# Designing a minibinder against a Xanthobacter DUF4926 protein

The target is a DUF4926 domain-containing protein from Xanthobacter.

Target sequence: MTQFSHPLPRNARFVSRIAVQDSGDYNERGAPAGQIGIIDSVIGRADTVQYSVVFWPSGIANYWEPHELDEAAEPLLPGDPRAPNPVLFDAVNQINNWFVSDFVDEGDDLLCVPVEEAAAAAVALRGVLDAGQVCPVLDRDELAAAVEILTRAIAAAGSGREIELSFEAADQLAAGVGLADRLGGTDTVPEREPLLSSPSL

Starting binder: DKRREERIIERNKKKVEKLMKSYDEEVENLEKYSKEEQIKILQKLLNIIHNMIEYLPLSEEDKELLEDALDEALKLLAEVKRR

Predicted starting complex, target first:
């Protein structure tokens, strides 16, 4: 069966048959067809219901109506290892939120995250590493580096309420969890932008 | 504890206020951009609003405000896609 049975649950997986349009601060380009889409949630009210979708390996978030999935996507079999497992997926979404929600202070060279959120992410990612459940699109050594960045930042925060990450550390964290654009094979890591950057005119 | 959460909610109120000011400005000026740019702007706003609702401790007032903005942005996105 090649059709979807709506509503799809969280973590349902599909392949996009079309290119994915960029919608994030950390990816200046879209991504080619073949991205693995993962349903994050069903959002909106009764007359506006859409799926929140995160694509891999790009990390791009999109908002698709059910009919867009029917027209442009293909379901993946359960357990396909190309997409992250639920524990990894939830941790990556939380980390993505840090990059999206902290743009107000982006004039500084630091990313600030509540210690509790950093600790939860570190535990989840360490669990994935220890269990050998790193999905194929992530580099195990880069994910381990991301966990070490969080661990050191948590230790450095001491009794403080937030960890602090330099842009360089934040970029390495993003790369390790698949939020950096790797599809072009370039030396460019997406720059963090202000929360609401002005589009080009 | 409950007092810590209340302080975080109050701090996040400032984030919501700043976002809504920027949201209103972006939506007001949306027509100045091409279809492709409008979609990119709306998806960026949706990503920010949705992540704040999903992951930040917020007052009920701020949640409702963001839910209203989310609904408006979803409708605008659907309209722009159909042009």
């Amino acid at each position: 069966m090649t059709q979807f049975s709506h509503p799809l649950p969280r973590n349902a997986r599909f392949v996009s048959r079309i290119a994915v349009q960029d919608s994030g601060d950390y990816n200046e380009r879209g991504a080619p067809a073949g991205q693995i889409g993962i349903i994050d949630s069903v959002i909106g009210r009764a007359d506006t219901v859409q799926y929140s979708v995160v694509f891999w390996p790009s990390g791009i978030a999109n908002y698709w109506e059910p009919h867009e999935l029917d027209e442009a996507a293909e379901p993946l079999l359960p357990g396909d290892p190309r997409a992250p497992n639920p524990v990894l997926f939830d941790a990556v979404n939380q980390i993505n939120n840090w990059f999206v929600s902290d743009f107000v202070d982006e004039g500084d060279d630091l990313l600030c995250v509540p210690v509790e959120e950093a600790a939860a992410a570190a535990v989840a990612l360490r669990g994935v590493l220890d269990a050998g459940q790193v999905c194929p699109v992530l580099d195990r050594d880069e994910l381990a580096a991301a966990v070490e960045i969080l661990t050191r930042a948590i230790a450095a925060a001491g009794s403080g309420r937030e960890i602090e990450l330099s842009f360089e550390a934040a970029d390495q964290l993003a790369a390790g969890v698949g939020l950096a654009d790797r599809l072009g094979g370039t030396d460019t890591v997406p720059e963090r932008e202000p929360l609401l950057s002005s589009p080009s005119l | 504890d409950k007092r810590r959460e209340e302080r975080i909610i109050e701090r996040n109120k400032k984030k919501v206020e700043k976002l809504m000011k920027s949201y209103d400005e972006e939506v007001e000026n949306l027509e100045k951009y091409s279809k492709e740019e409008q979609i990119k702007i709306l998806q960026k706003l949706l990503n920010i609003i949705h992540n704040m609702i999903e992951y930040l401790p917020l007052s009920e007032e701020d949640k409702e405000l963001l839910e209203d903005a989310l609904d408006e942005a979803l409708k605008l996105l659907a309209e722009v896609k159909r042009r």

Every structure and every effect on binding described here is computed; none is measured.

## Helix 2 and its neighbours on the target

With the starting design as our baseline, what happens if the binder has lysine in place of Arg11 and glutamate in place of Lys44? Arg11 has no steady partner on the target, while Lys44 forms a salt bridge with target Asp25.

Result: Predicted affinity falls sharply, and no reliable bound structure emerges. Glutamate may repel the aspartate that lysine attracts, though the two changes cannot be separated.

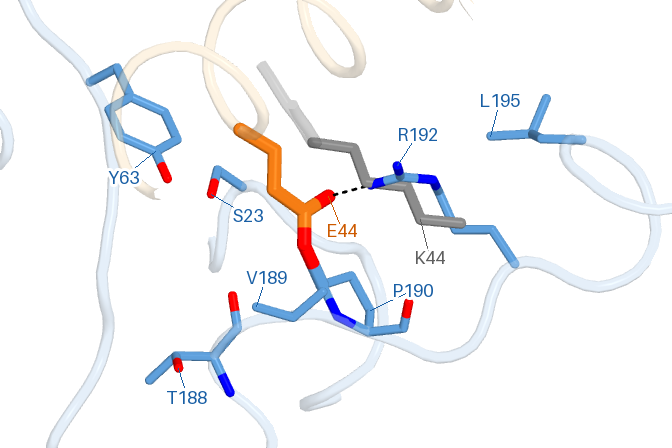
Glutamate in place of binder Lys44, with the old side chain gray, the new one orange and target residues, including Ser23, Tyr63 and Arg192, blue. Each close-up shows one of several predicted models, with close polar atoms joined by dashes; only those that persist from model to model count as bonds in the text.

What about phenylalanine in place of Glu36 and leucine in place of Asn51? These binder residues only graze target Gln21 and Val100, respectively.

Result: The pair is predicted to impair binding severely, leaving the binder's position uncertain. Extra hydrophobic surface is apparently not enough in itself.

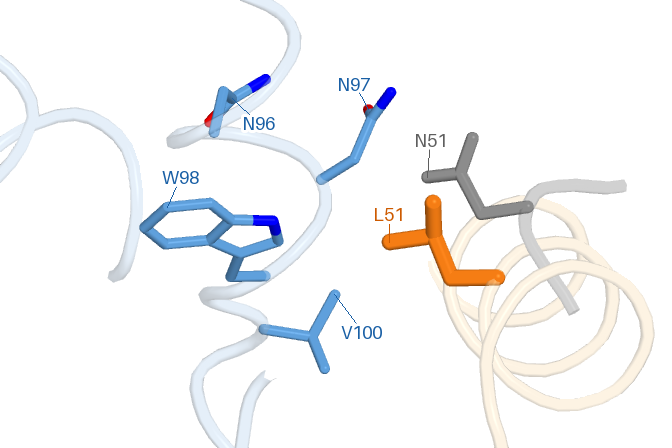
Leucine in place of binder Asn51, with target Asn97, Trp98 and Val100.

## Helix 3 and the target loop around Arg45

Binder Asp71 lies against target Arg45 and hydrogen-bonds to target Thr48, but is close to the like charge of target Asp47. Binder Ser22 makes no lasting contact. How does a variant fare with glutamate in place of each?

Result: Predicted binding is greatly reduced, with no trustworthy model of the complex. The longer acid at position 71 might lose the hydrogen bond while keeping the repulsion.

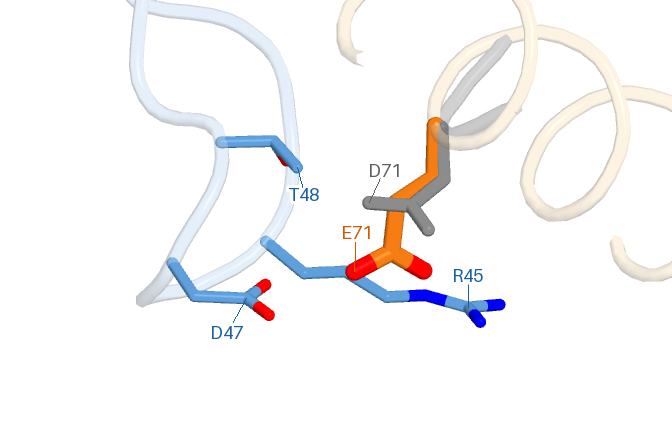
Glutamate in place of binder Asp71, laid onto the earlier design's pose, with target Arg45, Asp47 and Thr48.

Binder Asp68 forms a salt bridge with target Arg45, while binder Lys18 has no regular partner. What follows from aspartate in place of Lys18 and tryptophan in place of Asp68?

Result: Predicted affinity drops steeply, and the binder cannot be placed with confidence. An aromatic ring can stack on arginine, but here it may be a poor substitute for an opposite charge.

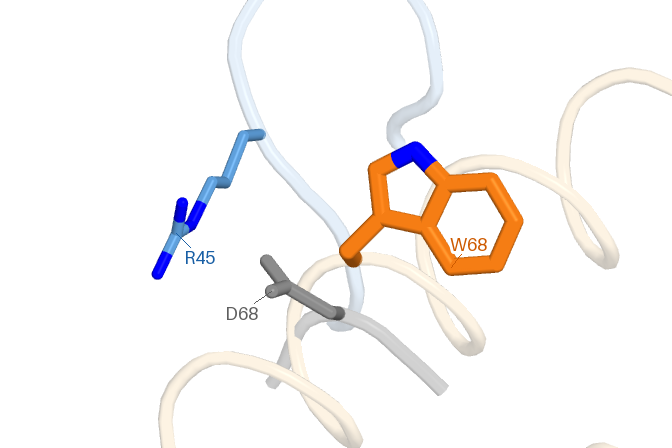
Tryptophan in place of binder Asp68, with target Arg45.

Suppose the binder has isoleucine in place of Leu46, which rests on target Tyr63, and leucine in place of Asp71, beside target Arg45, Asp47 and Thr48. Which way does the prediction go?

Result: Predicted binding is much weaker, and no dependable pose is found. Leucine removes the like charge but cannot hydrogen-bond to target Thr48, which may matter more. Isoleucine's different branching could also contribute.

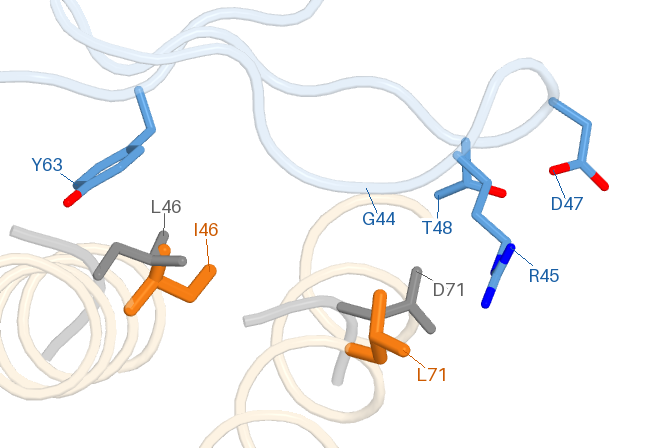
Leucine in place of binder Asp71 and isoleucine in place of Leu46, with target Arg45, Thr48 and Tyr63.

Binder Asp68 and Asp71 both meet target Arg45. What if we put tyrosine in place of Asp68 and glutamate in place of Asp71?

Result: These changes are predicted to impair binding greatly, again without a convincing complex. The loop seems to suit the two short acids, although neither is changed alone. The starting design remains the baseline.

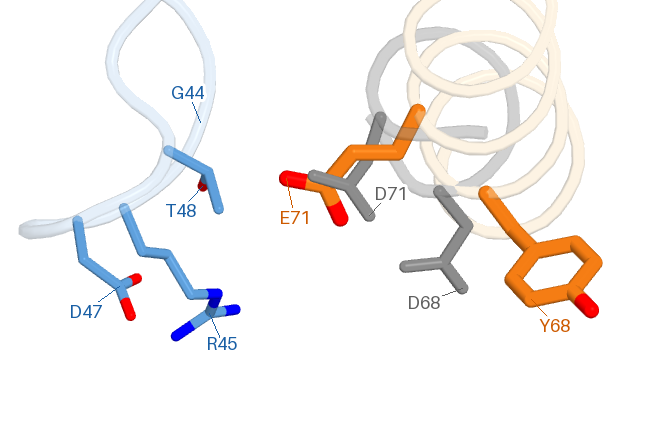
Tyrosine in place of binder Asp68 and glutamate in place of Asp71, with target Arg45, Asp47 and Thr48.

## Along the three helices

Binder Arg4, on helix 1, has no steady target contact, and binder Glu36 just brushes target Gln21. What do glutamate in place of Arg4 and leucine in place of Glu36 do?

Result: Predicted binding is improved, and both changes enter the baseline. The pose shifts, with Leu36 settling against target Gln21. Glu4 meets target Gly160 and Arg161, hydrogen-bonding to the latter's backbone. Binder Glu5 gains a salt bridge with that arginine, binder Ile8 reaches target Glu162, and the backbones of binder Lys44 and target Ser23 form a hydrogen bond. Reversing the charge plausibly lets helix 1 approach the arginine, but leucine may share the credit.

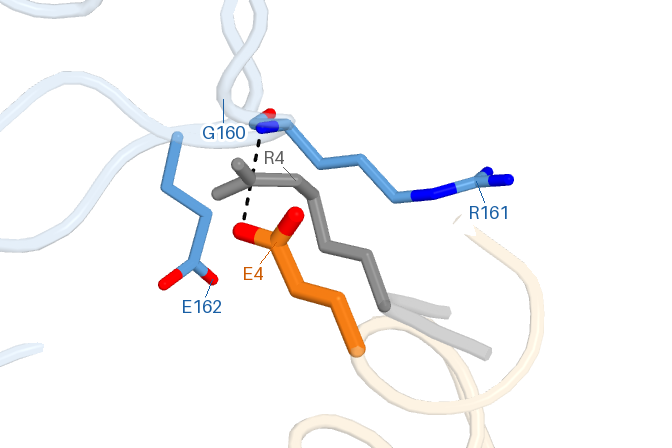
Glutamate in place of binder Arg4, the old binder laid onto the new pose, with target Gly160, Arg161 and Glu162.

Binder Leu74 nestles against target Ile43 and Gln50, with a backbone hydrogen bond to the glutamine. How does isoleucine in place of Leu74 compare?

Result: Predicted affinity falls a long way. Isoleucine keeps target Ile43 but loses Gln50, and among other rearrangements binder Asn47 loses its backbone hydrogen bond to target Tyr63. Since the side chains are isomers, shape is the likely cause: isoleucine branches nearer the backbone.

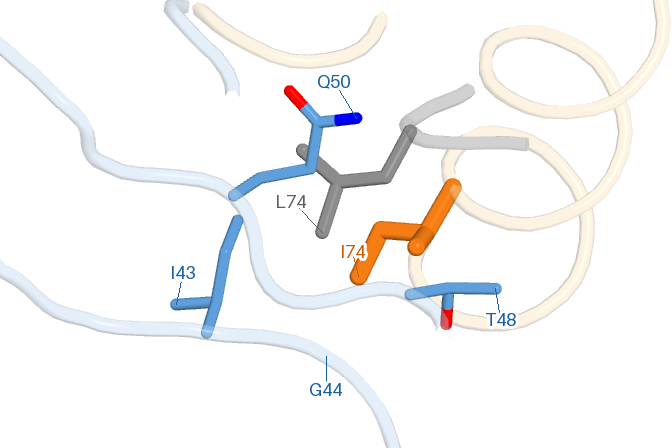
Isoleucine in place of binder Leu74, with target Ile43 and Gln50.

Binder Asn51 now sits against target Asn97 and Val100, while binder Lys75 forms a salt bridge with target Asp47 and touches Thr48. What comes of leucine in place of Asn51 and threonine in place of Lys75?

Result: Predicted binding is strongly reduced, and the binder sits differently. Leu51 retains only target Val100, and Thr75 has no stable contact. Either the lost charge pair or the poorer fit at position 51 could be responsible.

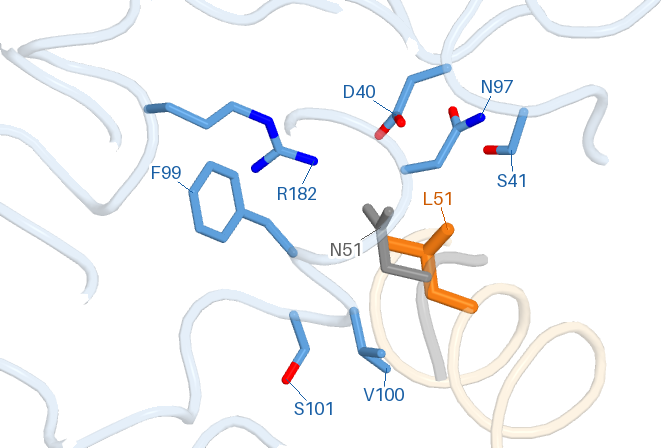
Leucine in place of binder Asn51, with target Asn97, Val100 and Ser101.

Binder Lys44 hydrogen-bonds backbone to backbone with target Ser23, and binder Arg82 skims target Glu65. What would you expect from tryptophan in place of Lys44 and lysine in place of Arg82?

Result: The variant is predicted to impair binding severely. Losing the flexible, positive side chain at position 44 may be to blame, but there is no reliable structure to check.

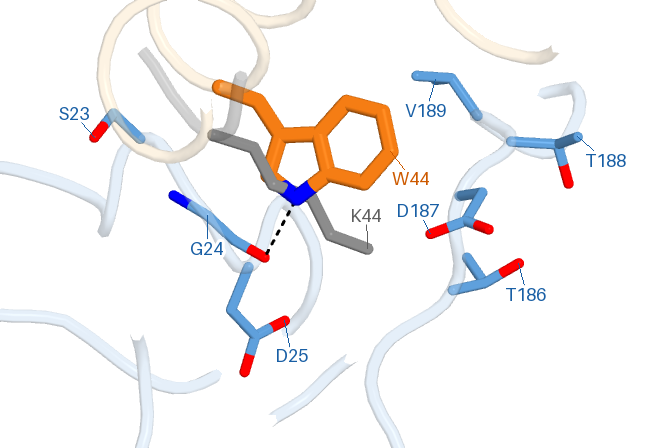
Tryptophan in place of binder Lys44, with target Ser23, Gly24 and Asp25.

Binder Ala78 scarcely reaches target Gln50 and Glu65. What is the effect of histidine in place of Ala78?

Result: Predicted affinity falls sharply. His78 hydrogen-bonds to target Glu65, but binder Asp71 loses both its hydrogen bond to target Thr48 and its closeness to Asp47. The larger side chain may nudge helix 3 out of position, costing more than the new bond repays.

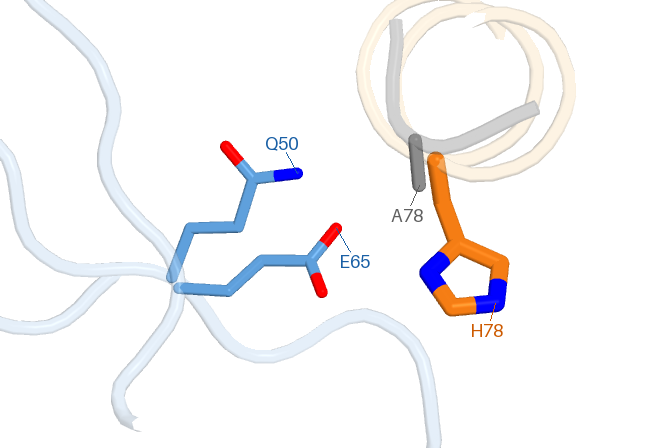
Histidine in place of binder Ala78, with target Gln50 and Glu65.

## Helix 2 between target Ser23 and Val100

In this baseline, binder Arg11 forms a salt bridge with target Glu162, and binder Asn51 contacts target Asn97 and Val100. What happens with tyrosine in place of both?

Result: Predicted binding is reduced. Tyr51 touches target Ser101 instead, and Tyr11 finds no steady partner. Binder Glu4 and Glu5 lose their polar bonds to target Arg161, and binder Ile8 leaves target Glu162. A loosened helix 1 may explain the decline, though either tyrosine could cause it.

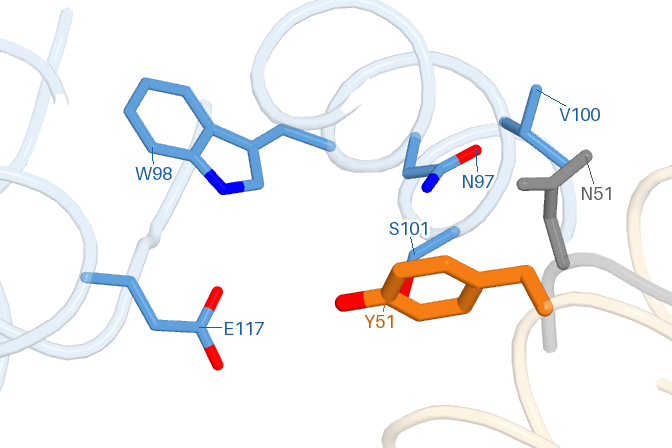
Tyrosine in place of binder Asn51, with target Asn97, Val100 and Ser101.

And what of alanine in place of binder Asn51 alone, facing the same target Asn97 and Val100?

Result: Predicted affinity rises, and this variant becomes the baseline. Ala51 fits against target Asn97, Val100 and Ser101, while binder Met52 reaches target Ser101 and binder Tyr55 reaches target Gln94. Binder Gln43 and Lys44 each give up a hydrogen bond. A small, helix-friendly side chain probably lets the two helices sit closer.

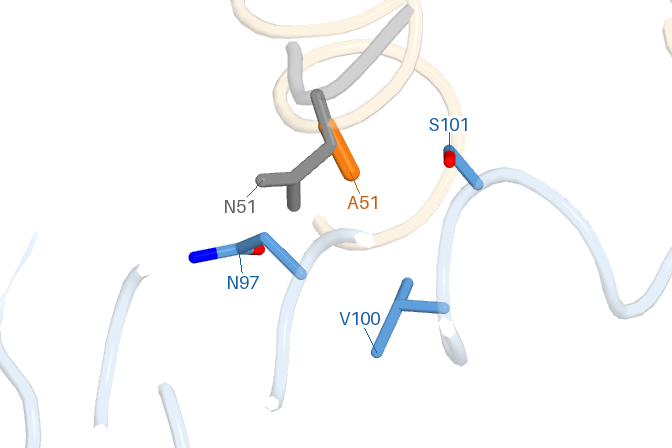
Alanine in place of binder Asn51, with target Asn97, Val100 and Ser101.

Binder Lys40 lightly touches target Gln21, Asp22 and Ser23, and binder Lys44 now leans on target Ser23 and Leu196. How do arginine in place of Lys40 and phenylalanine in place of Lys44 fare?

Result: Predicted binding is far weaker, with no credible bound arrangement. Arginine preserves the charge, so suspicion falls on phenylalanine, but the pair cannot settle this.

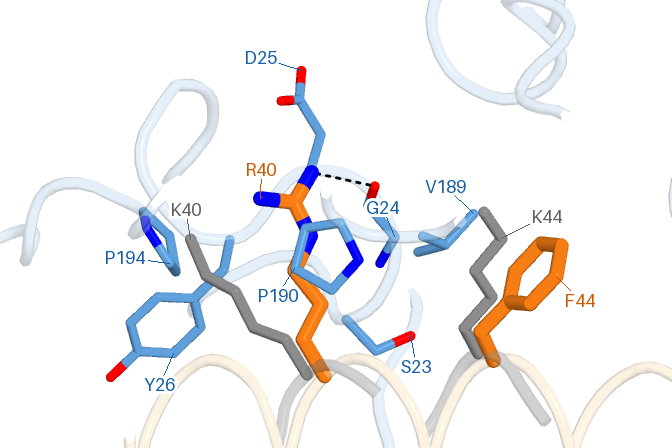
Arginine in place of binder Lys40 and phenylalanine in place of Lys44, with target Ser23, Asp25 and Tyr26.

Binder Asp1 makes a backbone hydrogen bond to target Arg161, and binder Lys44 still contacts target Ser23 and Leu196. What about asparagine in place of Asp1 with tryptophan in place of Lys44?

Result: Predicted affinity falls steeply. Trp44 lies against target Ser23, Gly24 and Phe103, and binder Lys40 gains a salt bridge with target Glu28, while Asn1 hardly reaches target Arg161. These contacts do not readily explain so large a loss.

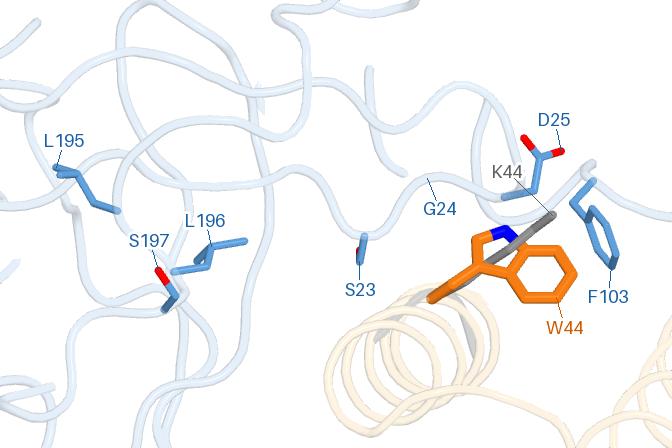
Tryptophan in place of binder Lys44, with target Ser23, Gly24 and Phe103.

Binder Asn47 rests on and hydrogen-bonds to target Tyr63, and binder Leu56, in a loop, touches target Ser101. Where do histidine in place of Asn47 and valine in place of Leu56 take us?

Result: The pair is predicted to improve binding, and both join the baseline. His47 keeps the backbone hydrogen bond to target Tyr63, adds a hydrogen bond to target Asn97 and contacts target Ala61 and Val100. Val56 only grazes target Ser101, and binder Tyr55 gains target Glu117. The polar ring may help by spanning a target strand and helix, though its effect is not isolated.

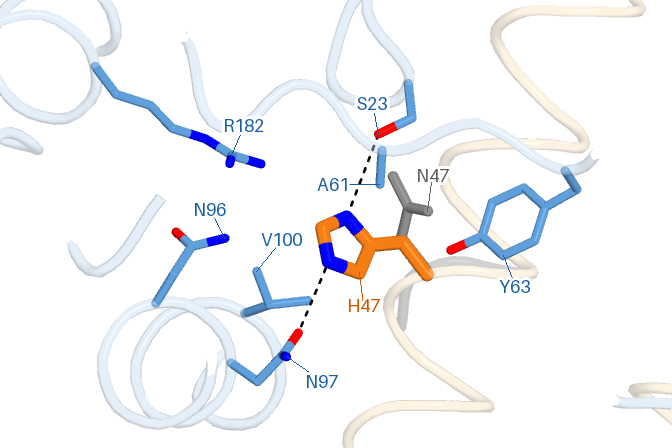
Histidine in place of binder Asn47, with target Ala61, Tyr63, Asn97 and Val100.

## The patches at target Arg161 and Ile43

Binder Glu5 pairs with target Arg161, and binder Leu74 fits against target Ile43 and Gln50. What happens with glutamine in place of Glu5 and phenylalanine in place of Leu74?

Result: Predicted binding is greatly reduced, and the pose becomes uncertain. Glutamine cannot form the salt bridge, and phenylalanine may fit poorly at a site sensitive even to isoleucine.

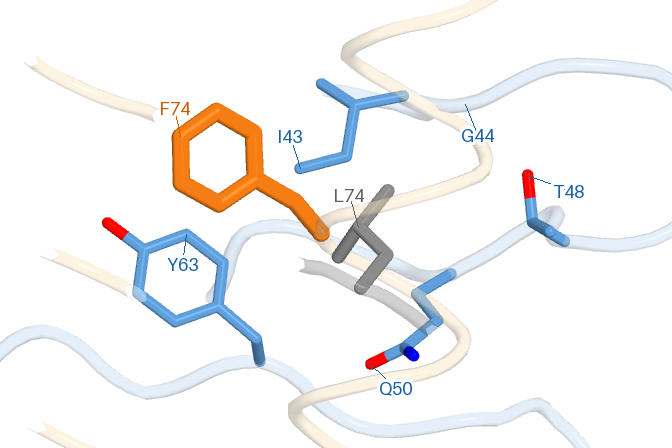
Phenylalanine in place of binder Leu74, laid onto the earlier design's pose, with target Ile43, Gln50 and Tyr63.

What if the binder has isoleucine in place of Glu5, the partner of target Arg161, and tyrosine in place of Leu70, which touches target Ile43?

Result: Predicted affinity drops markedly, and the pose shifts. Ile5 touches target Arg161 without a salt bridge. Tyr70 contacts target Ile43 and Arg45 and hydrogen-bonds to the backbone of target Gly44. Binder His47 also gains contacts, but binder Lys15 leaves target Val104 and binder Leu46 leaves target Tyr63. The lost charge pair and disturbed packing probably outweigh the gains.

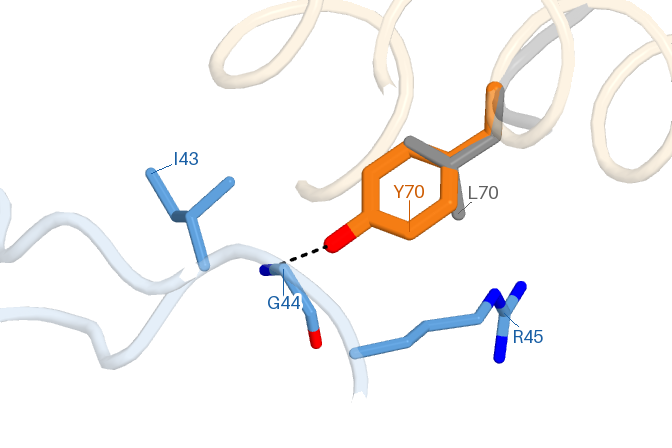
Tyrosine in place of binder Leu70, the old binder laid onto the new pose, with target Ile43, Gly44 and Arg45.

## The whole interface

The best design carries Glu4, Leu36, His47, Ala51 and Val56, and its predicted binding is far better than that of the start.

Final binder: DKREEERIIERNKKKVEKLMKSYDEEVENLEKYSKLEQIKILQKLLHIIHAMIEYVPLSEEDKELLEDALDEALKLLAEVKRR

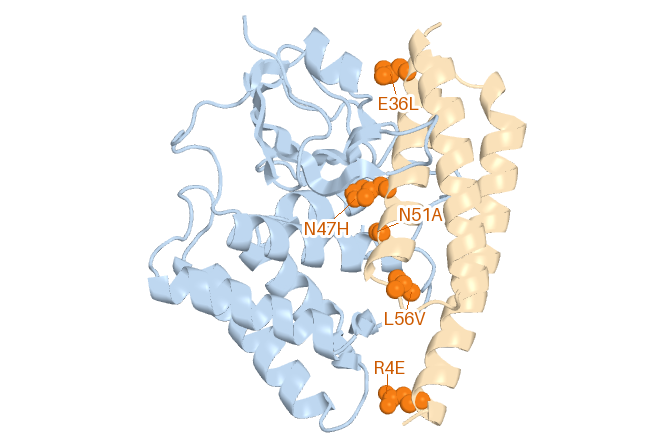
The final complex, target pale blue and binder pale orange, with side chains that differ from the start as orange spheres.

So what does this target want? On binder helix 1, the predictions favor acids at positions 4 and 5 beside target Arg161, and arginine at 11 opposite target Glu162.

On helix 2, they favor a small residue at 51, against the target helix bearing Asn97, Val100 and Ser101; this is the only gain traced to a single change. Histidine at 47, reaching between target Tyr63 and Asn97, and leucine at 36, against target Gln21, each belong to a favorable pair.

On helix 3, they favor aspartates at 68 and 71 for the target's Arg45 loop, leucine at 74 against target Ile43 and Gln50, and a small alanine at 78.

The predictions argue most directly against isoleucine at binder position 74 and histidine at 78. Paired changes also caution against replacing Lys44, putting leucine or tyrosine at 51, and trading salt bridges for hydrophobic contact. A new local contact can cost predicted affinity when it disturbs the fit elsewhere.